Target, dihydroorotate dehydrogenase from a Myxococcales bacterium: MTSKPVYRILTNDEWRIARKKGFISANQADRKDGFIHLSSQETFLETAGRYYNPKDHPWVVELAPEKLMGEIRWELVGARKDIFPHFYGVEIPLMAVRAVARLCWGASGVCVQSWSSAQ

Starting binder, a nanobody numbered sequentially along its chain: QVQLQESGGGLVQAGGSLRLSCAASGRTFSRGAMGWFRQAPGKEREFVTAIDGISDFTNYADSVKGRFTISRDNAKNTAYLQMNSLKPEDTAVYYCAGQLYADDTDSYGDIYWGQGTQVTVSS

Computed backbone of the complex, before any changes:
């Protein structure tokens, strides 16, 4: 392991479509902002709780940054008071996905179920 | 065997224009991303632009926005980079890059690179 991983949260529908197409596409927020939003290991649970609904049965994917065609910039997001990886590129190939896990909502907030290797 | 071949580089005066082409062979990139990177002497390779395989979504480095335009012709398996209002700081070797559609496990996830084409912008 030679690079710090980055993370992407997907609804179940987005993950299903990505598996059929072979890549994760930019969503509406990504297109509006001009980069694909990613999270760090430290921030993806809060991001999930803030923006995702348990009824969408979301997933988190762990990404190998070296497989991303573009540039990752770690930028301050003032509203979140934290630094986030923004991927200046256009898509994420499935081969960049090292592992995937379902997210769950419990009494203590958002949690990660077992990680499965995507490889 | 996957190959990316750039053409269209050369010497141009500041303020001029060039159009680079990247012809892909061996595999179809129509569903995958294609893009351009550049490397000036003594510097790391940097992202210039990319275009996805299905939609019109494009992204550009800040330094080239408004001056460079990426396009693709899927029938020819080719990407283009129109470079306008060129500046001496645009001088670099320009590399085409592409990623394959995920259901090809032998090649999936790798970024394929061309040999590069020199662009030199004189002041």
């Amino acid at each position: 392991m030679t690079s710090k991983p980055v993370y992407r949260i997907l609804t179940n529908d987005e993950w299903r479509i990505a598996r059929k197409k072979g890549f994760i596409s930019a969503n509406q927020a990504d297109r509006k902002d001009g980069f694909i939003h990613l999270s760090s290991q430290e921030t993806f649970l809060e991001t999930a709780g803030r923006y995702y609904n348990p009824k969408d049965h979301p997933w988190v994917v762990e990404l190998a940054p070296e497989k991303l065609m573009g540039e990752i910039r770690w930028e301050l997001v003032g509203a979140r008071k934290d630094i986030f990886p923004h991927f200046y590129g256009v898509e994420i190939p499935l081969m960049a996905v090292r592992a995937v896990a379902r997210l769950c909502w419990g009494a203590s907030g958002v949690c990660v179920q077992s990680w499965s290797s995507a490889q | 065997q996957v190959q990316l071949q750039e053409s269209g580089g050369g010497l141009v005066q500041a303020g001029g224009s060039l159009r680079l082409s990247c012809a892909a062979s061996g595999r179809t990139f129509s569903r995958g991303a294609m893009g351009w990177f550049r490397q000036a002497p003594g510097k790391e390779r940097e992202f210039v632009t990319a275009i996805d395989g299905i939609s019109d979504f494009t992204n550009y480095a800040d330094s080239v926005k408004g001056r460079f335009t990426i396009s693709r012709d899927n029938a020819k398996n080719t990407a283009y980079l129109q470079m306008n209002s060129l500046k001496p700081e645009d001088t670099a070797v320009y590399y085409c890059a592409g990623q394959l559609y995920a259901d090809d496990t032998d090649s999936y996830g790798d970024i394929y690179w061309g040999q590069g084409t020199q662009v030199t912008v004189s002041s």

Every structure and binding outcome described here was computed rather than measured.

## Variant 1: A33→K and Y108→F

The binder mutations A33→K in CDR1 and Y108→F in CDR3 were together predicted to be strongly deleterious relative to the starting design, which served as the first baseline. A33 had rested against target E91 and hydrogen-bonded to it through its backbone, while Y108 had leaned on target P93. The variant could not be placed reliably on the target, so its new contacts were unknown.

Lysine might seem a natural partner for glutamate, but it needs far more room than alanine, whereas Y108→F only removes a hydroxyl group. Crowding at position 33 was therefore plausible, although the paired mutations could not be judged separately. Neither was kept.

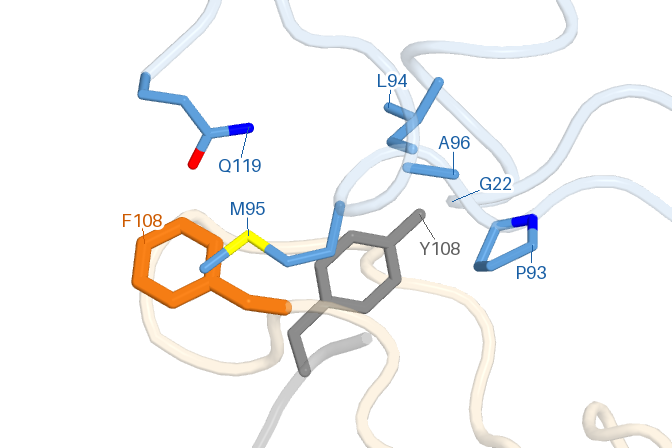
Y108→F laid onto the baseline pose near target P93, L94 and M95, with the old side chain in gray, the new one in orange and target residues in blue. Dashes in these pictures mark polar contacts in a single prediction; the description keeps to bonds found in a majority of the models.

## Variant 2: N59→D

With N59→D in the binder's CDR2, computed binding went down sharply. N59 had formed a hydrogen bond to the backbone of target G34, and the variant yielded no trustworthy binding arrangement. Aspartate has nearly the shape of asparagine, but it carries a negative charge and normally cannot donate a hydrogen bond. If the amide was donating to a backbone carbonyl, the mutation would have turned an attraction into a repulsion. N59 stayed.

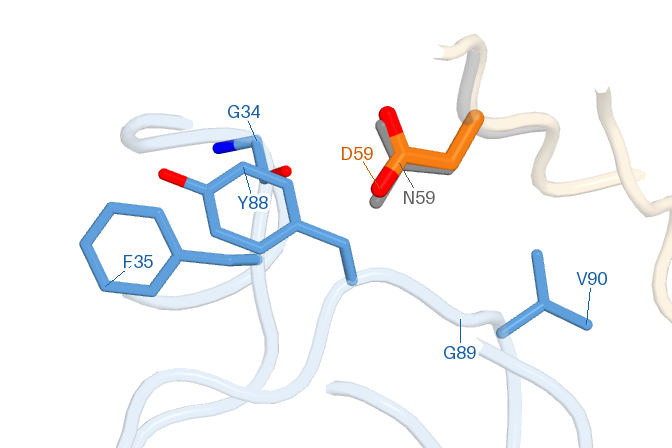
N59→D superimposed on the baseline pose, beside target G34, F35 and G89.

## Variant 3: F57→D

F57→D, also in CDR2, was predicted to destabilize the complex severely. The binder's phenyl ring had lain against target A26, R31 and V90, and without it the model could not settle on a pose. An aspartate could in principle pair with target R31, but it cannot cover the nonpolar surface of alanine and valine. Losing that coverage probably outweighed any attraction between charges, and the mutation was dropped.

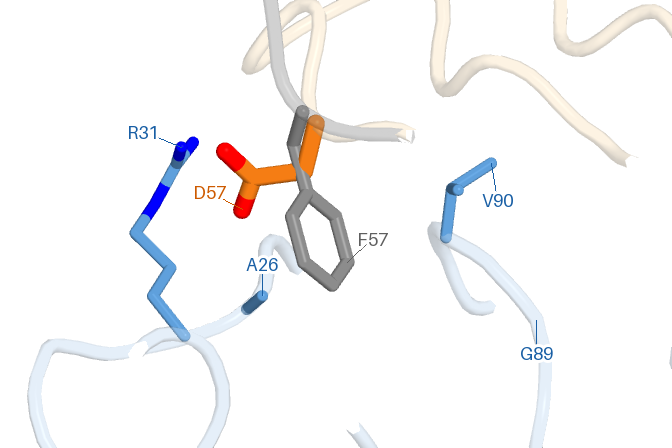
F57→D laid onto the baseline pose among target A26, R31 and V90.

## Variant 4: A102→N

The CDR3 mutation A102→N gave what was expected to be a much weaker binder. A102 had only grazed target G22, yet the variant had no dependable placement on the target. So faint a contact did not explain so large an effect; a change in the loop's shape was one possibility. The baseline kept its alanine.

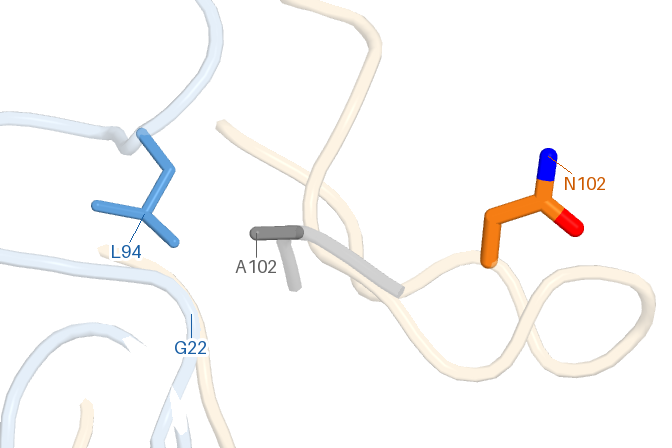
A102→N superimposed on the baseline pose, near target G22 and L94.

## Variant 5: G35→Y

G35→Y, at the end of the binder's CDR1, was predicted to be highly deleterious. The glycine had made only glancing contact with target M69, and the tyrosine variant could not be docked with confidence. A light contact does not guarantee spare room. Glycine has no side chain, and a large ring here may have collided with target M69 or with the binder's own neighboring residues. The mutation was discarded.

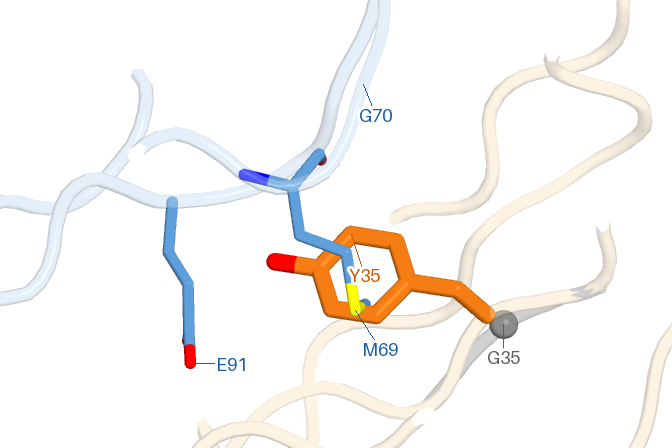
G35→Y laid onto the baseline pose, facing target M69, G70 and E91.

## Variant 6: A33→V

Computed binding fell steeply with the binder mutation A33→V. Valine touched target M69 and V90 as well as E91, but it lacked the backbone hydrogen bond that alanine had made to E91. Elsewhere, binder N59 gained contact with target G89, while binder F47 left target Y88, binder A50 left target V90, and the salt bridge between binder D110 and target K67 broke.

The branched side chain seemed to act as a wedge, making new contacts locally while disturbing the fit around it. A33 was retained.

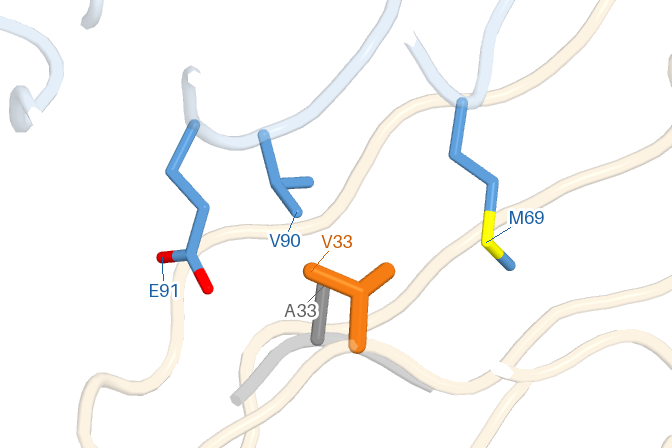
A33→V beside target M69, V90 and E91.

## Variant 7: A33→I

The binder carrying A33→I was expected to be far weaker than the baseline. No reliable pose emerged to replace the one in which alanine had nestled against target E91. Isoleucine is branched like valine and larger still, so the result agreed with a shortage of space, even for a hydrophobic group near the target's M69 and V90. It was not carried forward.

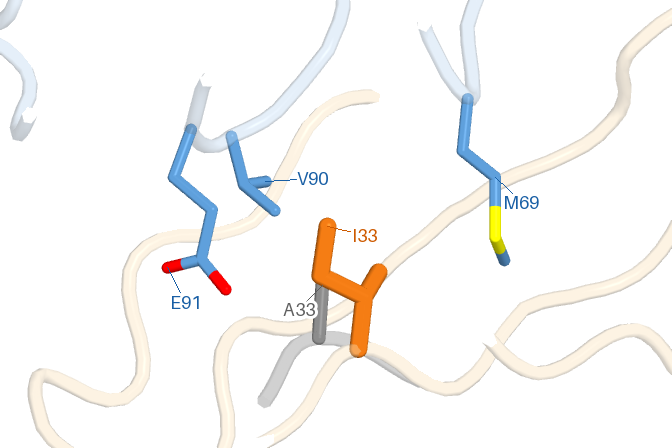
A33→I with target M69, V90 and E91.

## Variant 8: F57→W and Y108→R

Combining F57→W in CDR2 with Y108→R in CDR3 was predicted to stabilize the complex. Tryptophan kept the phenylalanine's contacts with target A26, R31 and V90 and extended to G34, F35 and I36. Arginine lay against target M95, where tyrosine had touched P93, and binder Y101 took up contact with P93. The binder's own R31 also gained a hydrogen bond to the backbone of target K21. Meanwhile, target K67 lost its backbone hydrogen bond with binder Q99 and its salt bridge with binder D110.

Wider coverage by the larger ring was an appealing explanation, but neither mutation was tested alone, so neither could take the credit. Both entered the new baseline.

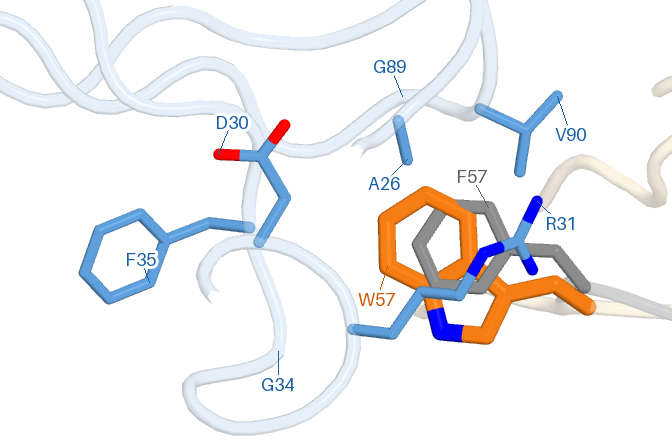
F57→W among target A26, R31, G34, F35 and V90.

## Variant 9: D52→Y

D52→Y in the binder's CDR2 was predicted to destabilize the complex greatly. The aspartate had sat against target V90, with its negative charge close to that of target E91. Removing that repulsion might have helped, but the tyrosine variant found no convincing position on the target. The ring was probably too bulky for the space beside V90, and the baseline stood.

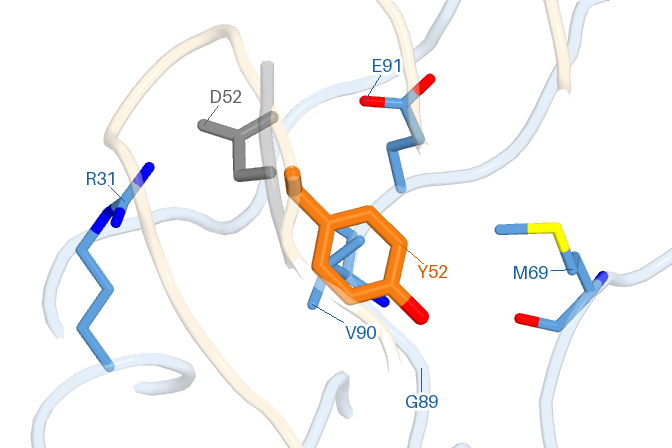
D52→Y superimposed on the baseline pose, near target R31, V90 and E91.

## Variant 10: A33→W

For the binder mutation A33→W, the prediction was strongly deleterious. Alanine had fitted closely against target E91, and with tryptophan the pose became too uncertain to interpret. Lysine (in a pair), valine, isoleucine and tryptophan differ widely in chemistry, but all are larger than alanine, which made size the simplest shared explanation. Alanine remained.

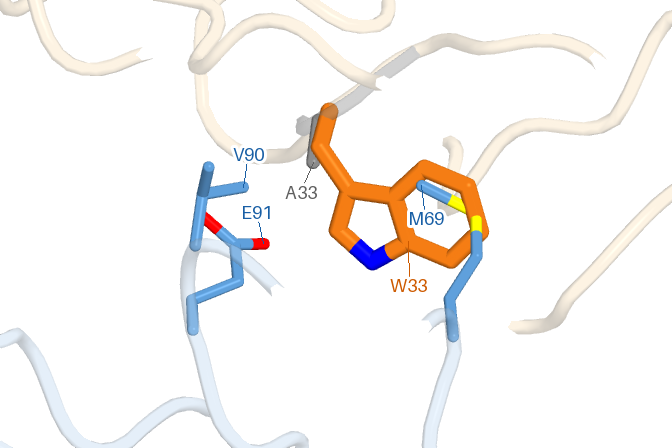
A33→W laid onto the baseline pose, against target M69, V90 and E91.

## Variant 11: S55→D

Computed binding went up with S55→D in CDR2. The binder's serine had hydrogen-bonded to target R31, and aspartate turned that contact into a salt bridge. Binder D52 also paired with target R31 and was no longer close to the like charge of target E91, while the backbone of binder Y60 gained a hydrogen bond to target R73. Binder R31 lost its bond to target K21, and binder A97 lost contact with target M69.

Aspartate probably suited this site because it replaced a small polar group already facing the arginine. At position 57, near the same arginine, it had instead removed a packing surface. S55→D joined the baseline.

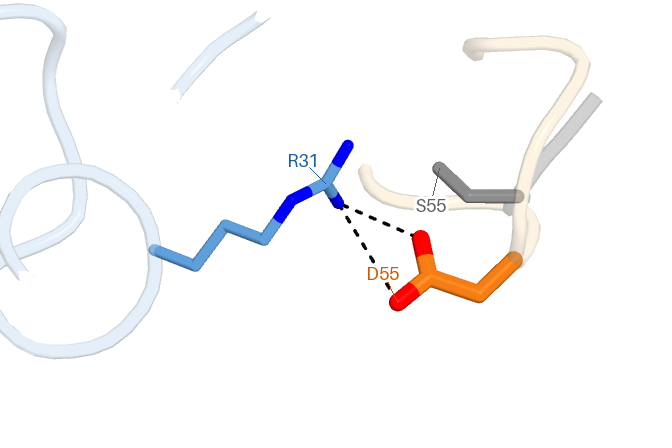
S55→D next to target R31.

## Variant 12: D52→S

The binder mutation D52→S was predicted to be beneficial. Serine gave up the aspartate's salt bridge with target R31, kept the contact with V90 and added a hydrogen bond to E91. The pose also shifted. In the binder's framework, F37 gained contact with target G70, while F47 left G70, met target Y88 and formed a backbone hydrogen bond to target E71. Binder A33 no longer packed against target E91, nor binder W57 against target G34.

A small hydroxyl-bearing side chain can donate to glutamate without aspartate's charge or tyrosine's bulk, and binder D55 remained to pair with target R31. That offered a likely explanation, although the shifted pose may also have contributed. The variant became the baseline.

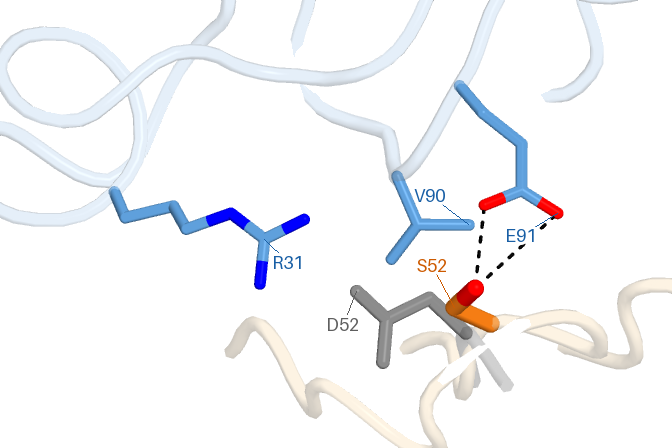
D52→S with target R31, V90 and E91.

## Variant 13: W57→Y

W57→Y in CDR2 was predicted to be neutral. Tyrosine lay against the same target residues as tryptophan: A26, R31 and V90. Binder D55 gained a salt bridge with target K21, contact with F23 and a hydrogen bond to S25, whereas binder S52 lost contact with target V90 and binder G53 lost its backbone hydrogen bond to target E91. These changes apparently balanced, suggesting that an aromatic face mattered more here than the particular ring. The baseline kept W57.

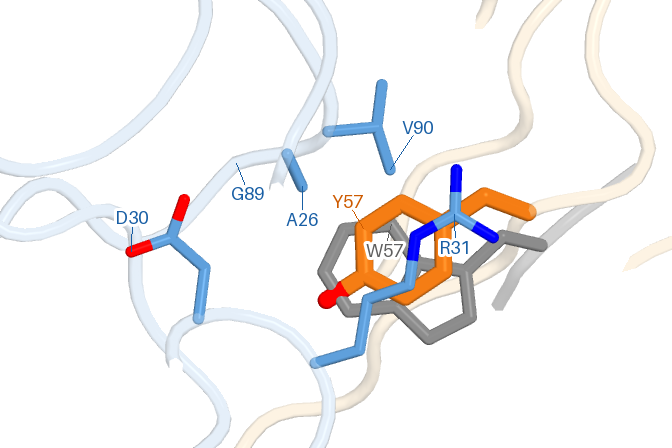
W57→Y among target A26, R31 and V90.

## Variant 14: N59→L and I111→D

N59→L in CDR2 and I111→D in CDR3 together produced what was expected to be a weaker binder. N59 had hydrogen-bonded to the backbone of target G34 and G89; leucine touched G34, Y88, G89 and V90 but could not make those bonds. I111 had packed against target K67, L68 and M69, whereas aspartate merely brushed K67 and M95, forming no salt bridge with the lysine.

Binder F47 also lost its hold on target E71, Y88 and G89. Binder A33 regained its packing and backbone bond with target E91, and binder R31 its bond with target K21, evidently without making up the difference. Either the missing amide or the lost hydrophobic packing could have been responsible, and neither mutation was kept.

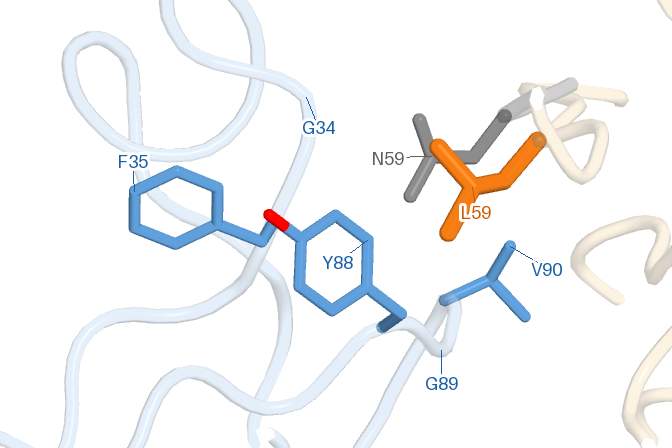
N59→L beside target G34, Y88, G89 and V90.

## Variant 15: Y101→N

Computed binding was essentially unchanged by Y101→N in the binder's CDR3. Tyrosine had rested on target E91 and hydrogen-bonded to it. Asparagine instead bonded to the backbone of target K21 and touched F23, while binder A33 resumed packing against target E91. This position seemed able to trade one set of partners for another at little cost. Y101 stayed.

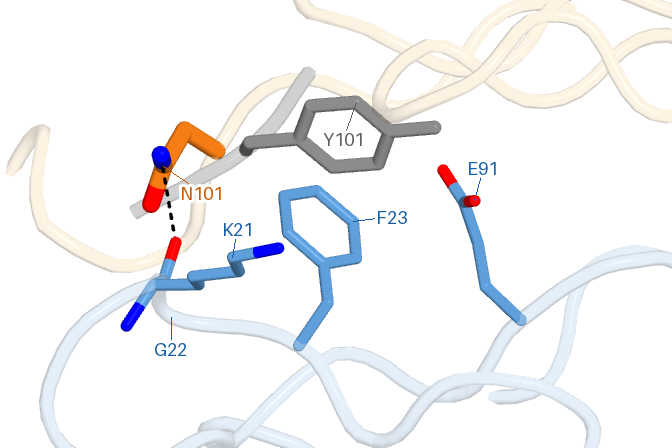
Y101→N near target K21, F23 and E91.

## What the predictions favored

The best design was variant 12, carrying D52→S, S55→D, F57→W and Y108→R, and it was expected to be a much stronger binder than the starting nanobody, with a confidently modelled interface.

Its sequence: QVQLQESGGGLVQAGGSLRLSCAASGRTFSRGAMGWFRQAPGKEREFVTAISGIDDWTNYADSVKGRFTISRDNAKNTAYLQMNSLKPEDTAVYYCAGQLYADDTDSRGDIYWGQGTQVTVSS

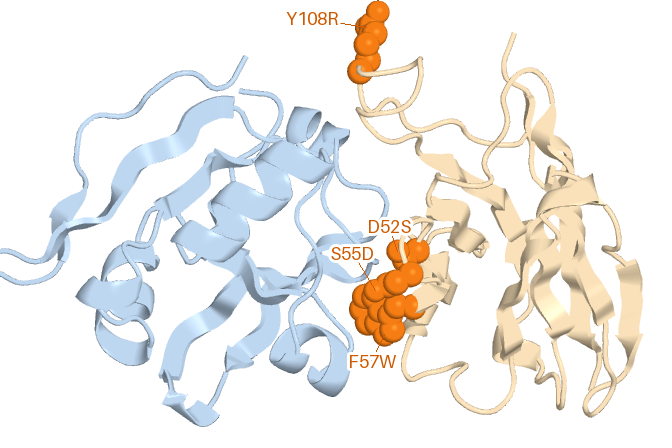
The whole final complex, with the target in pale blue, the binder in pale orange and the side chains that differ from the start as orange spheres.

The predictions favored an interface built largely on the binder's CDR2. They called for a small hydrogen-bond donor at position 52 beside target V90 and E91, an acidic side chain at 55 facing target R31, and an aromatic ring at 57 over target A26, R31 and V90. At 59 they favored asparagine, whose amide engaged the backbone of target G34 and G89.

On the other side of the modelled interface, binder F37, A97, Q99 and I111 surrounded target M69, and binder F47 covered target Y88 and G89, which argued for preserving this largely nonpolar packing. Target K67 paired with binder D110 and with the backbone of binder R108, although the value of that arginine was never isolated. Binder position 101 accepted either tyrosine or asparagine.

The predictions disfavored enlarging binder A33, G35 or A102, placing a bulky ring at 52, and introducing aspartate at 57 or 59. Overall, they favored keeping the small residues small and adding charge where a polar side chain already faced an oppositely charged partner.